The target was Immunity protein 53, with this sequence: MDQALYSEVTLKYLIQNHIEFSENVDFKEDKSFECSVKSMSGNRFLWISTYDLEITIGFENSEKECDWHFHIGSSGGNNQHEELKELTKELNKILSNEQVFILENDKYIPFDKNERSAVKENKKLFVWGEI

The starting antibody Fv, numbered sequentially along its heavy (H:) and light (L:) chains, was: VH: QVQLVQSGAEVKKPGASVKVSCRASGYTFTGDIISWVRQAPGQGLEWMGWIHPKLGLSDYSQKLQGRVTMTTDTSTNTVYMELRTLQSDDTAVYYCARIPIPDPRSSPEENMMVWGQGTTVTVSS VL: DVVMTQSPLSLPVTLGQPASISCRSSQSLLRPIGYNSLNWFQQGPGQSPRRLIYKASNRDSGVPDRFSGSGSGTDFTLKISRVEAEDVGVYYCMQTLKLLLTFGGGTKVEIK

Predicted complex (target, then binder):
Amino acid sequence: MDQALYSEVTLKYLIQNHIEFSENVDFKEDKSFECSVKSMSGNRFLWISTYDLEITIGFENSEKECDWHFHIGSSGGNNQHEELKELTKELNKILSNEQVFILENDKYIPFDKNERSAVKENKKLFVWGEI
Amino acid sequence: QVQLVQSGAEVKKPGASVKVSCRASGYTFTGDIISWVRQAPGQGLEWMGWIHPKLGLSDYSQKLQGRVTMTTDTSTNTVYMELRTLQSDDTAVYYCARIPIPDPRSSPEENMMVWGQGTTVTVSS
Amino acid sequence: DVVMTQSPLSLPVTLGQPASISCRSSQSLLRPIGYNSLNWFQQGPGQSPRRLIYKASNRDSGVPDRFSGSGSGTDFTLKISRVEAEDVGVYYCMQTLKLLLTFGGGTKVEIK
């Protein structure tokens, strides 16, 4: 699998379907890229990377300190078309304020309210538009 | 103000090529997208393709794939659209347009889609 | 491709009367961040297109307040509250959800 081709296909998809990611794109020497969209307050970046033939999505602050990240499809590019569909699902959940976050130790951590009905009464919940 | 200024009108014979320029002023290409659109006489608007000028990435309509090439000269803040193997039905006004990037923090000016003035290309035998 | 369907194709209007133009998309134009990627353009005779409305309902700078846009998802409307002579021309809706830009077929507004 060619890293440059993997990155190009991923980036064209992002530009075509999520144009907000076209503004801040940085290609690396290994032909992977990073791109990001800034949160409303500017305190966080929703970033995407193609490092090592894998789509990664997460939050970073301005100092590149990561709150969280996870890998989409971690198959080494085996089925990039399905990886891109999954990426869109995750982006839409975040950008539409459906994904909820808990602030712990100055990090916004994804919270799945459907996984547990027990409410963390002492934890403040956030969505992307509040960050 | 942000402007897109296009090259002048052209008259071509069938089989020739045309290269239309689109120069941005009032801003420098960063992450924005330039789209090319054409309009045949008495017809609606037809999308031709887009280019990301900074990255050199482009994509074209399926109808024009193989006949169109879009390029950038960052030193002159200019994008080019070249259409090859011209036919009479390529007679049209050709527009470049800046596609606004969705950002809720953007000023109204940053959300403004800017069209070039158009370049008339006439293809006649 | 996102198919844009516009109606009517021709709209003769008496000066001072309202006009209404409909645009329908084959898929929702509502972005996850909460706005619609739908634009309205006016093209006068011999002129390049001029944007009137962005995000379905926001007037561009310098656009008279007699123009208003409404709708969400797949159905959108452009209204002119009182048509003036300078409003003649062809009106287009256009989606920017996808960079493969698609346009409505146009509505020719003319004074009868």

All structures and effects came from comparing computed models, not from measurement.

The first trial put arginine in place of H:Gly31, whose backbone hydrogen-bonded to the target's Ser22 (target residues carry no prefix), and glutamate in place of H:Asp32, which had no steady contact. The pair was predicted to diminish binding. Arginine formed a salt bridge with Glu23, but the Ser22 bond and H:Ile33's packing on Ile15 disappeared, perhaps because the bulkier loop sat differently.

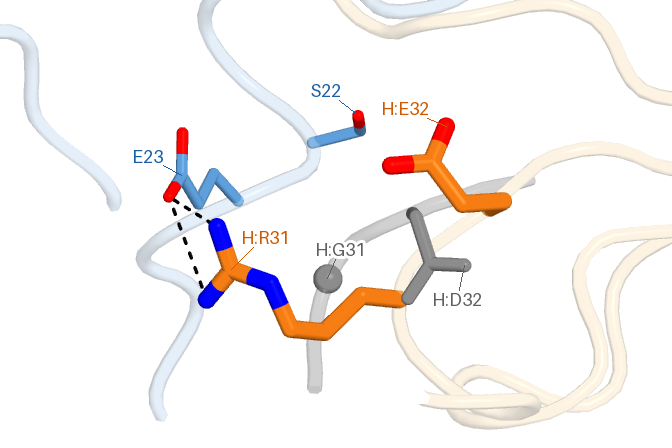
Arginine at H:31 and glutamate at H:32 are shown with Ser22 and Glu23, old side chains in gray, new ones in orange and target residues in blue. Throughout, dashed lines are the polar contacts of just the one model drawn; the text follows the consensus of the predictions, so the two can differ.

The second trial introduced glycine in place of H:Leu55, which packed on Val25 and Phe27, and arginine in place of L:Lys98, which hydrogen-bonded to Asn17. Predicted binding was essentially unchanged, and the parent stayed. Both new residues only grazed the target, but H:Gly31 and H:His52 gained contact with Val25, possibly compensating.

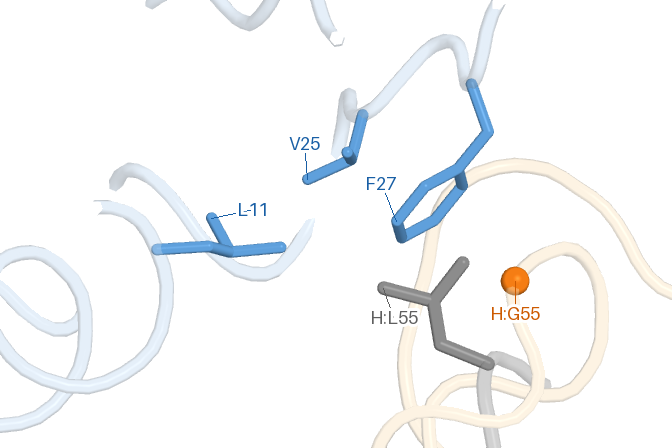
Glycine at H:55 is shown with Leu11, Val25 and Phe27.

Next came leucine in place of L:Pro32, which lay against helical Asn92, Leu95 and Ser96, and asparagine in place of L:Leu99, which packed on Ile15, Gln16 and Ile19. These substitutions were predicted to diminish binding. Leucine held only Asn92, while asparagine hydrogen-bonded to Ile15's backbone. Proline's compact, rigid ring may have suited that helix better.

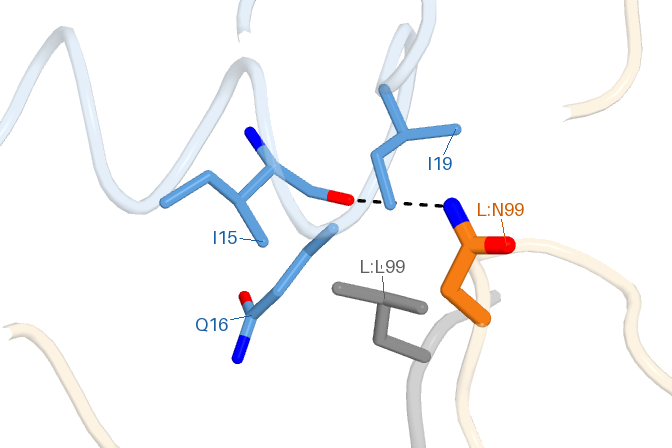
Asparagine at L:99 is shown with Ile15, Gln16 and Ile19.

The fourth trial combined tyrosine in place of H:Gly31, arginine in place of H:Asp32 and lysine in place of L:Pro32. The old residues had offered the Ser22 bond, no steady contact and the helix packing, respectively. A sharp drop in binding was predicted. Tyrosine packed on Glu23, arginine brushed it, and lysine kept only Asn92. Packing on Ile15 also thinned, suggesting a poorer fit beyond the substituted sites.

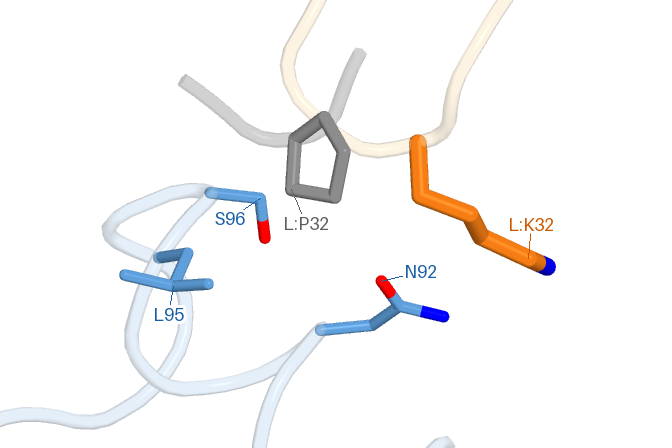
Lysine at L:32 is shown with Asn92, Leu95 and Ser96.

The fifth trial placed histidine at H:Arg105, which packed on Lys38 and Met40 and bonded to the backbone of Lys38 and Ser39. It also put alanine in place of the helix-facing L:Pro32 and isoleucine in place of L:Leu97, which skimmed Asn17. Together they were predicted to diminish binding greatly. The modelled pose was too uncertain for contacts to explain why.

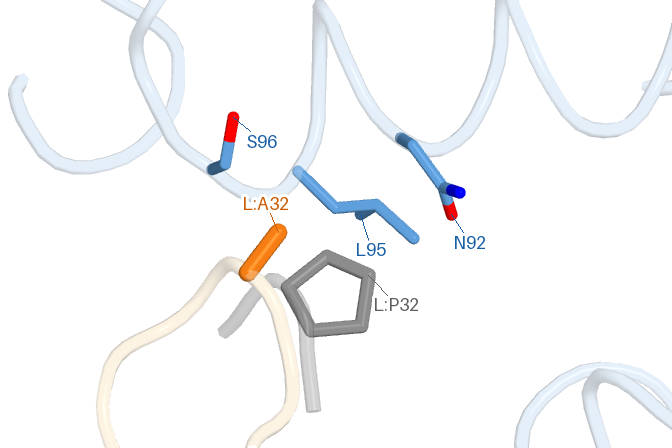
Alanine at L:32, overlaid on the parent's pose, is shown with Asn92, Leu95 and Ser96.

The sixth trial again used histidine in place of H:Arg105, beside Lys38 to Met40. With it came valine in place of H:Ile101, which packed on Glu23, and glutamine in place of L:Ile33, which packed on Leu95. The combination was predicted to boost binding and became the parent. Histidine kept the packing and bonded to the backbone of Ser39 and Met40, while valine nestled against Ile19, Glu20 and Glu23. Glutamine retained Leu95 and hydrogen-bonded to Glu20, plausibly suiting a spot both greasy and polar. Histidine alone was therefore unlikely to explain the previous trial.

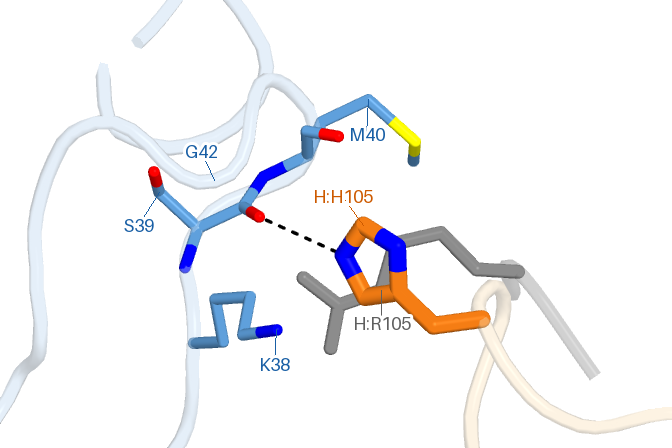
Histidine at H:105 is shown with Lys38, Ser39, Met40 and Gly42.

The seventh trial put serine in place of H:Asp32, now near the like-charged Glu23, phenylalanine in place of H:Leu55, on Val25 and Phe27, and leucine in place of L:Pro32, on its helix. Predicted binding fell steeply. Phenylalanine added Leu11, but serine made no steady contact, leucine held only Asn92, and H:Gly31 lost Ser22. Losing the proline or crowding H:55 may have outweighed any charge relief.

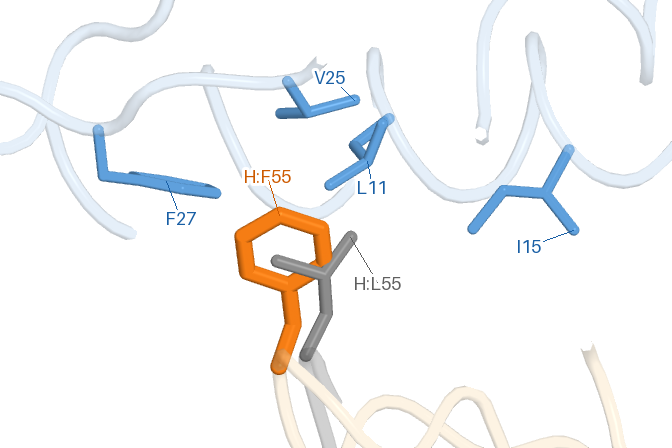
Phenylalanine at H:55 is shown with Leu11, Ile15, Val25 and Phe27.

In the eighth trial, threonine replaced H:Gly31, bonded to Ser22; methionine replaced H:Pro104, packed on Met40; and serine replaced H:His105, which gripped Lys38 to Met40. This set was predicted to diminish binding severely. Methionine still met Met40, but threonine and serine made only glancing contact. Serine was probably too short to reach the backbone groups that arginine and histidine had bonded.

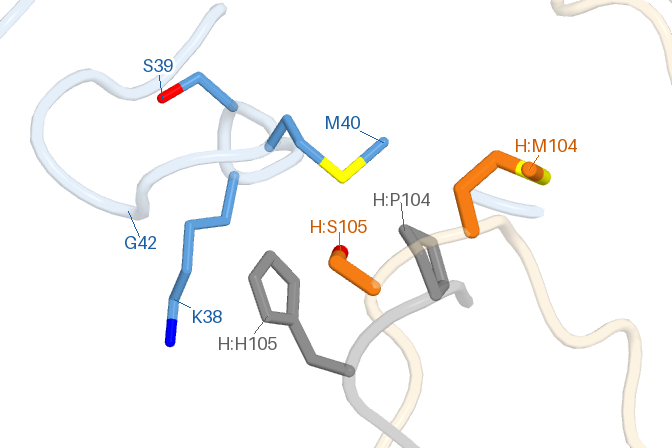
Serine at H:105 and methionine at H:104 are shown with Lys38, Ser39, Met40 and Gly42.

The ninth trial brought tyrosine in place of H:Asp32, near Glu23, serine in place of H:Leu55, on Val25 and Phe27, and isoleucine in place of H:Leu57, on Glu8 and Leu11. A boost in binding was predicted, and all three were carried forward. Tyrosine lightly touched Glu23, serine kept Phe27, and isoleucine added Lys12, which also formed a salt bridge with H:Asp59. Less repulsion and a closer fit to that helix may have outweighed losing H:Gly31's Ser22 bond.

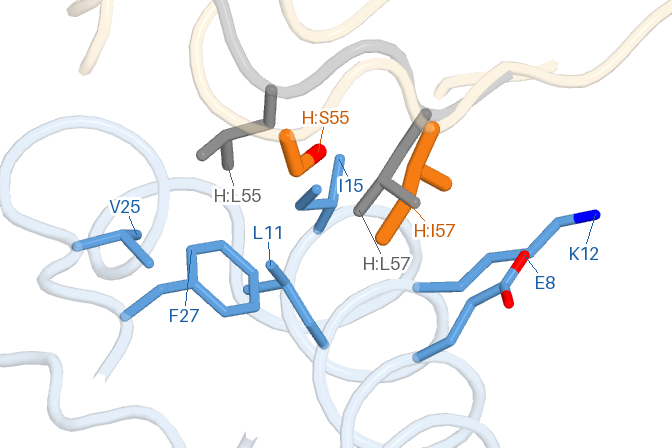
Isoleucine at H:57 and serine at H:55 are shown with Glu8, Leu11, Lys12, Ile15, Val25 and Phe27.

The tenth trial put glutamate in place of H:Ser58, whose backbone bonded to Lys12, and serine in place of H:Asp59, which engaged Lys12 and Gln16. The pair was predicted to leave binding about level and was not kept. Glutamate only brushed Lys12, while serine preserved the Gln16 hydrogen bond. The salt bridge seemed dispensable, though a regained backbone bond between L:Leu99 and Gln16 may have masked its loss.

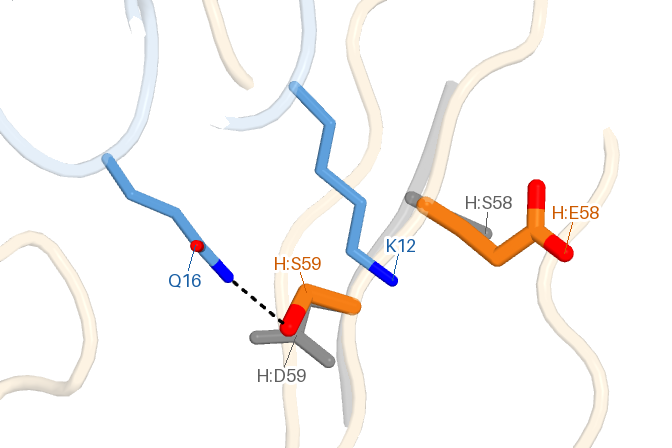
Serine at H:59 and glutamate at H:58 are shown with Lys12 and Gln16.

The eleventh trial used methionine in place of H:Gly31, by now just grazing Ser22 and Glu23, and phenylalanine in place of L:Gln33, which touched Glu20 and Leu95. Binding was predicted to diminish. Methionine packed on Glu23, and phenylalanine lay against Met40, Trp128 and Gly129. The ring could not replace glutamine's hydrogen bond, a possible cost, though larger residues at H:31 had also accompanied earlier declines.

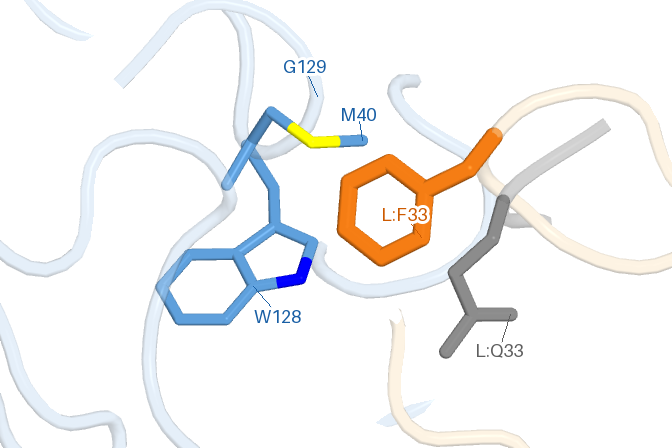
Phenylalanine at L:33 is shown with Met40, Trp128 and Gly129, with the parent overlaid on the new pose.

The twelfth trial put alanine in place of both H:Ile33, which packed on Ile15, and L:Leu99, which packed on Ile15 and Ile19, with glutamine in place of H:Ser55, beside Phe27. These substitutions were predicted to diminish binding heavily. No reliable pose emerged, so the cause remained unclear, though trimming both hydrophobic partners of Ile15 together was a candidate.

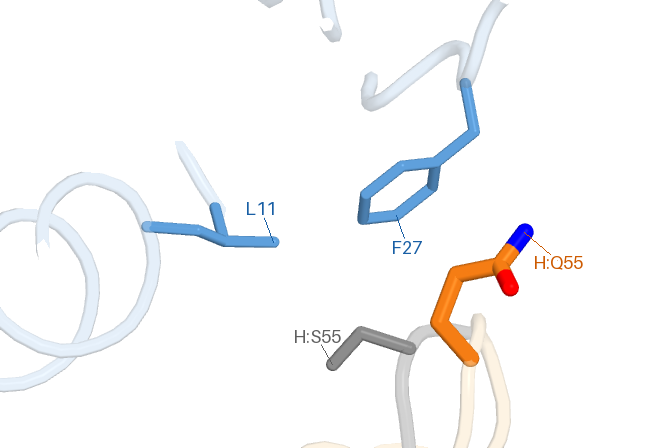
Glutamine at H:55, overlaid on the parent's pose, is shown with Leu11 and Phe27.

The thirteenth trial introduced aspartate in place of H:Ile57, packed on Glu8, Leu11 and Lys12; lysine in place of H:Asp103, near Glu23; and isoleucine in place of L:Leu97, which skimmed Gln16. Much weaker binding was predicted. Lysine paired with Glu23 and isoleucine changed little, but aspartate lost the packing and sat close to Glu8. Exchanging hydrophobic contact for repulsion was the likeliest cost.

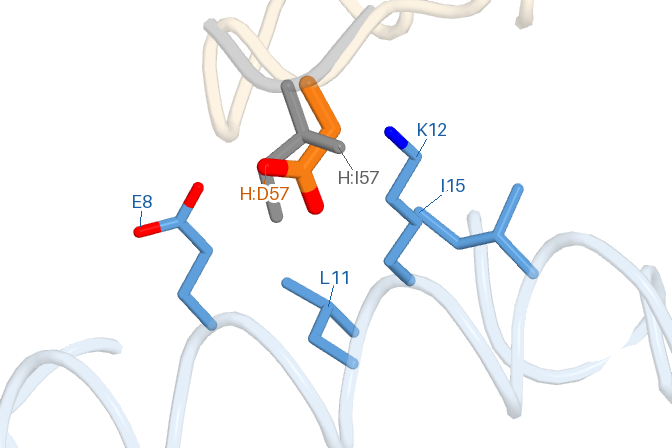
Aspartate at H:57 is shown with Glu8, Leu11, Lys12 and Ile15.

The fourteenth trial put lysine in place of H:Ser106, which had no steady contact, and glycine in place of L:Leu99, on Ile15 and Ile19. The pair was predicted to boost binding and was kept. Lysine formed a salt bridge with Glu23, and the unfavorable approach of H:Asp103 to that residue disappeared. Glycine bonded backbone to backbone with Gln16, while H:Ile33 shifted from Ile15 to Ile19. Charge pairing and glycine's flexibility may both have helped, but neither was isolated.

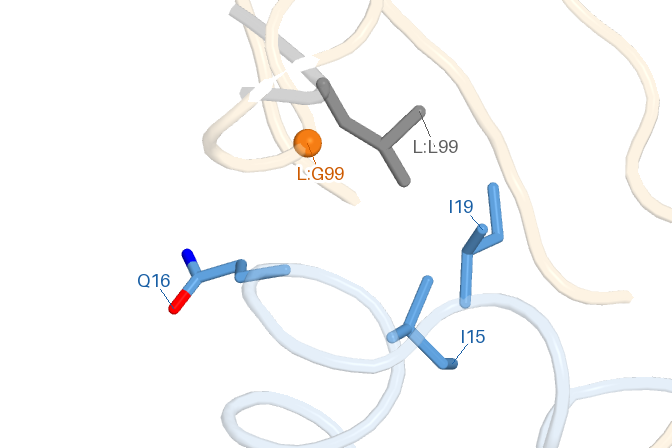
Glycine at L:99 is shown with Ile15, Gln16 and Ile19.

The best design combined the sixth, ninth and fourteenth trials and was predicted to bind far better than the start, with a confidently modelled interface: VH: QVQLVQSGAEVKKPGASVKVSCRASGYTFTGYIISWVRQAPGQGLEWMGWIHPKSGISDYSQKLQGRVTMTTDTSTNTVYMELRTLQSDDTAVYYCARIPVPDPHKSPEENMMVWGQGTTVTVSS VL: DVVMTQSPLSLPVTLGQPASISCRSSQSLLRPQGYNSLNWFQQGPGQSPRRLIYKASNRDSGVPDRFSGSGSGTDFTLKISRVEAEDVGVYYCMQTLKGLLTFGGGTKVEIK

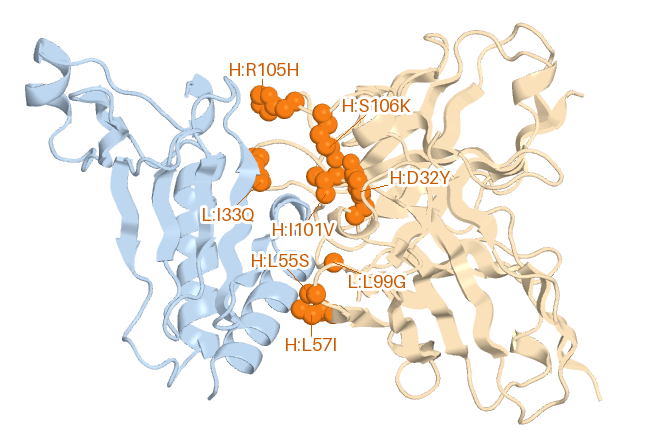
The final complex is shown with the target in pale blue, the binder in pale orange and side chains differing from the start as orange spheres.

Overall, the predictions favored hydrophobic cover for the target's Leu11, Ile15 and Ile19, supplied by H:Ile57, H:Trp50, H:His52, H:Ile33 and H:Val101. Polar partners surrounded that patch: H:Lys106 for Glu23, L:Gln33 for Glu20, H:Asp59 and the L:Gly99 backbone for Gln16, and H:His105 for the backbone of Ser39 and Met40. They also favored keeping H:Gly31 and L:Pro32, a small residue at H:55 and neutral tyrosine at H:32.

Although substitutions were always tested in groups, the predictions argued against an acid at H:57, a short side chain at H:105 and an aromatic ring at L:33. A salt bridge to Glu23 was not sufficient, since it accompanied a predicted gain only when the surrounding fit largely held.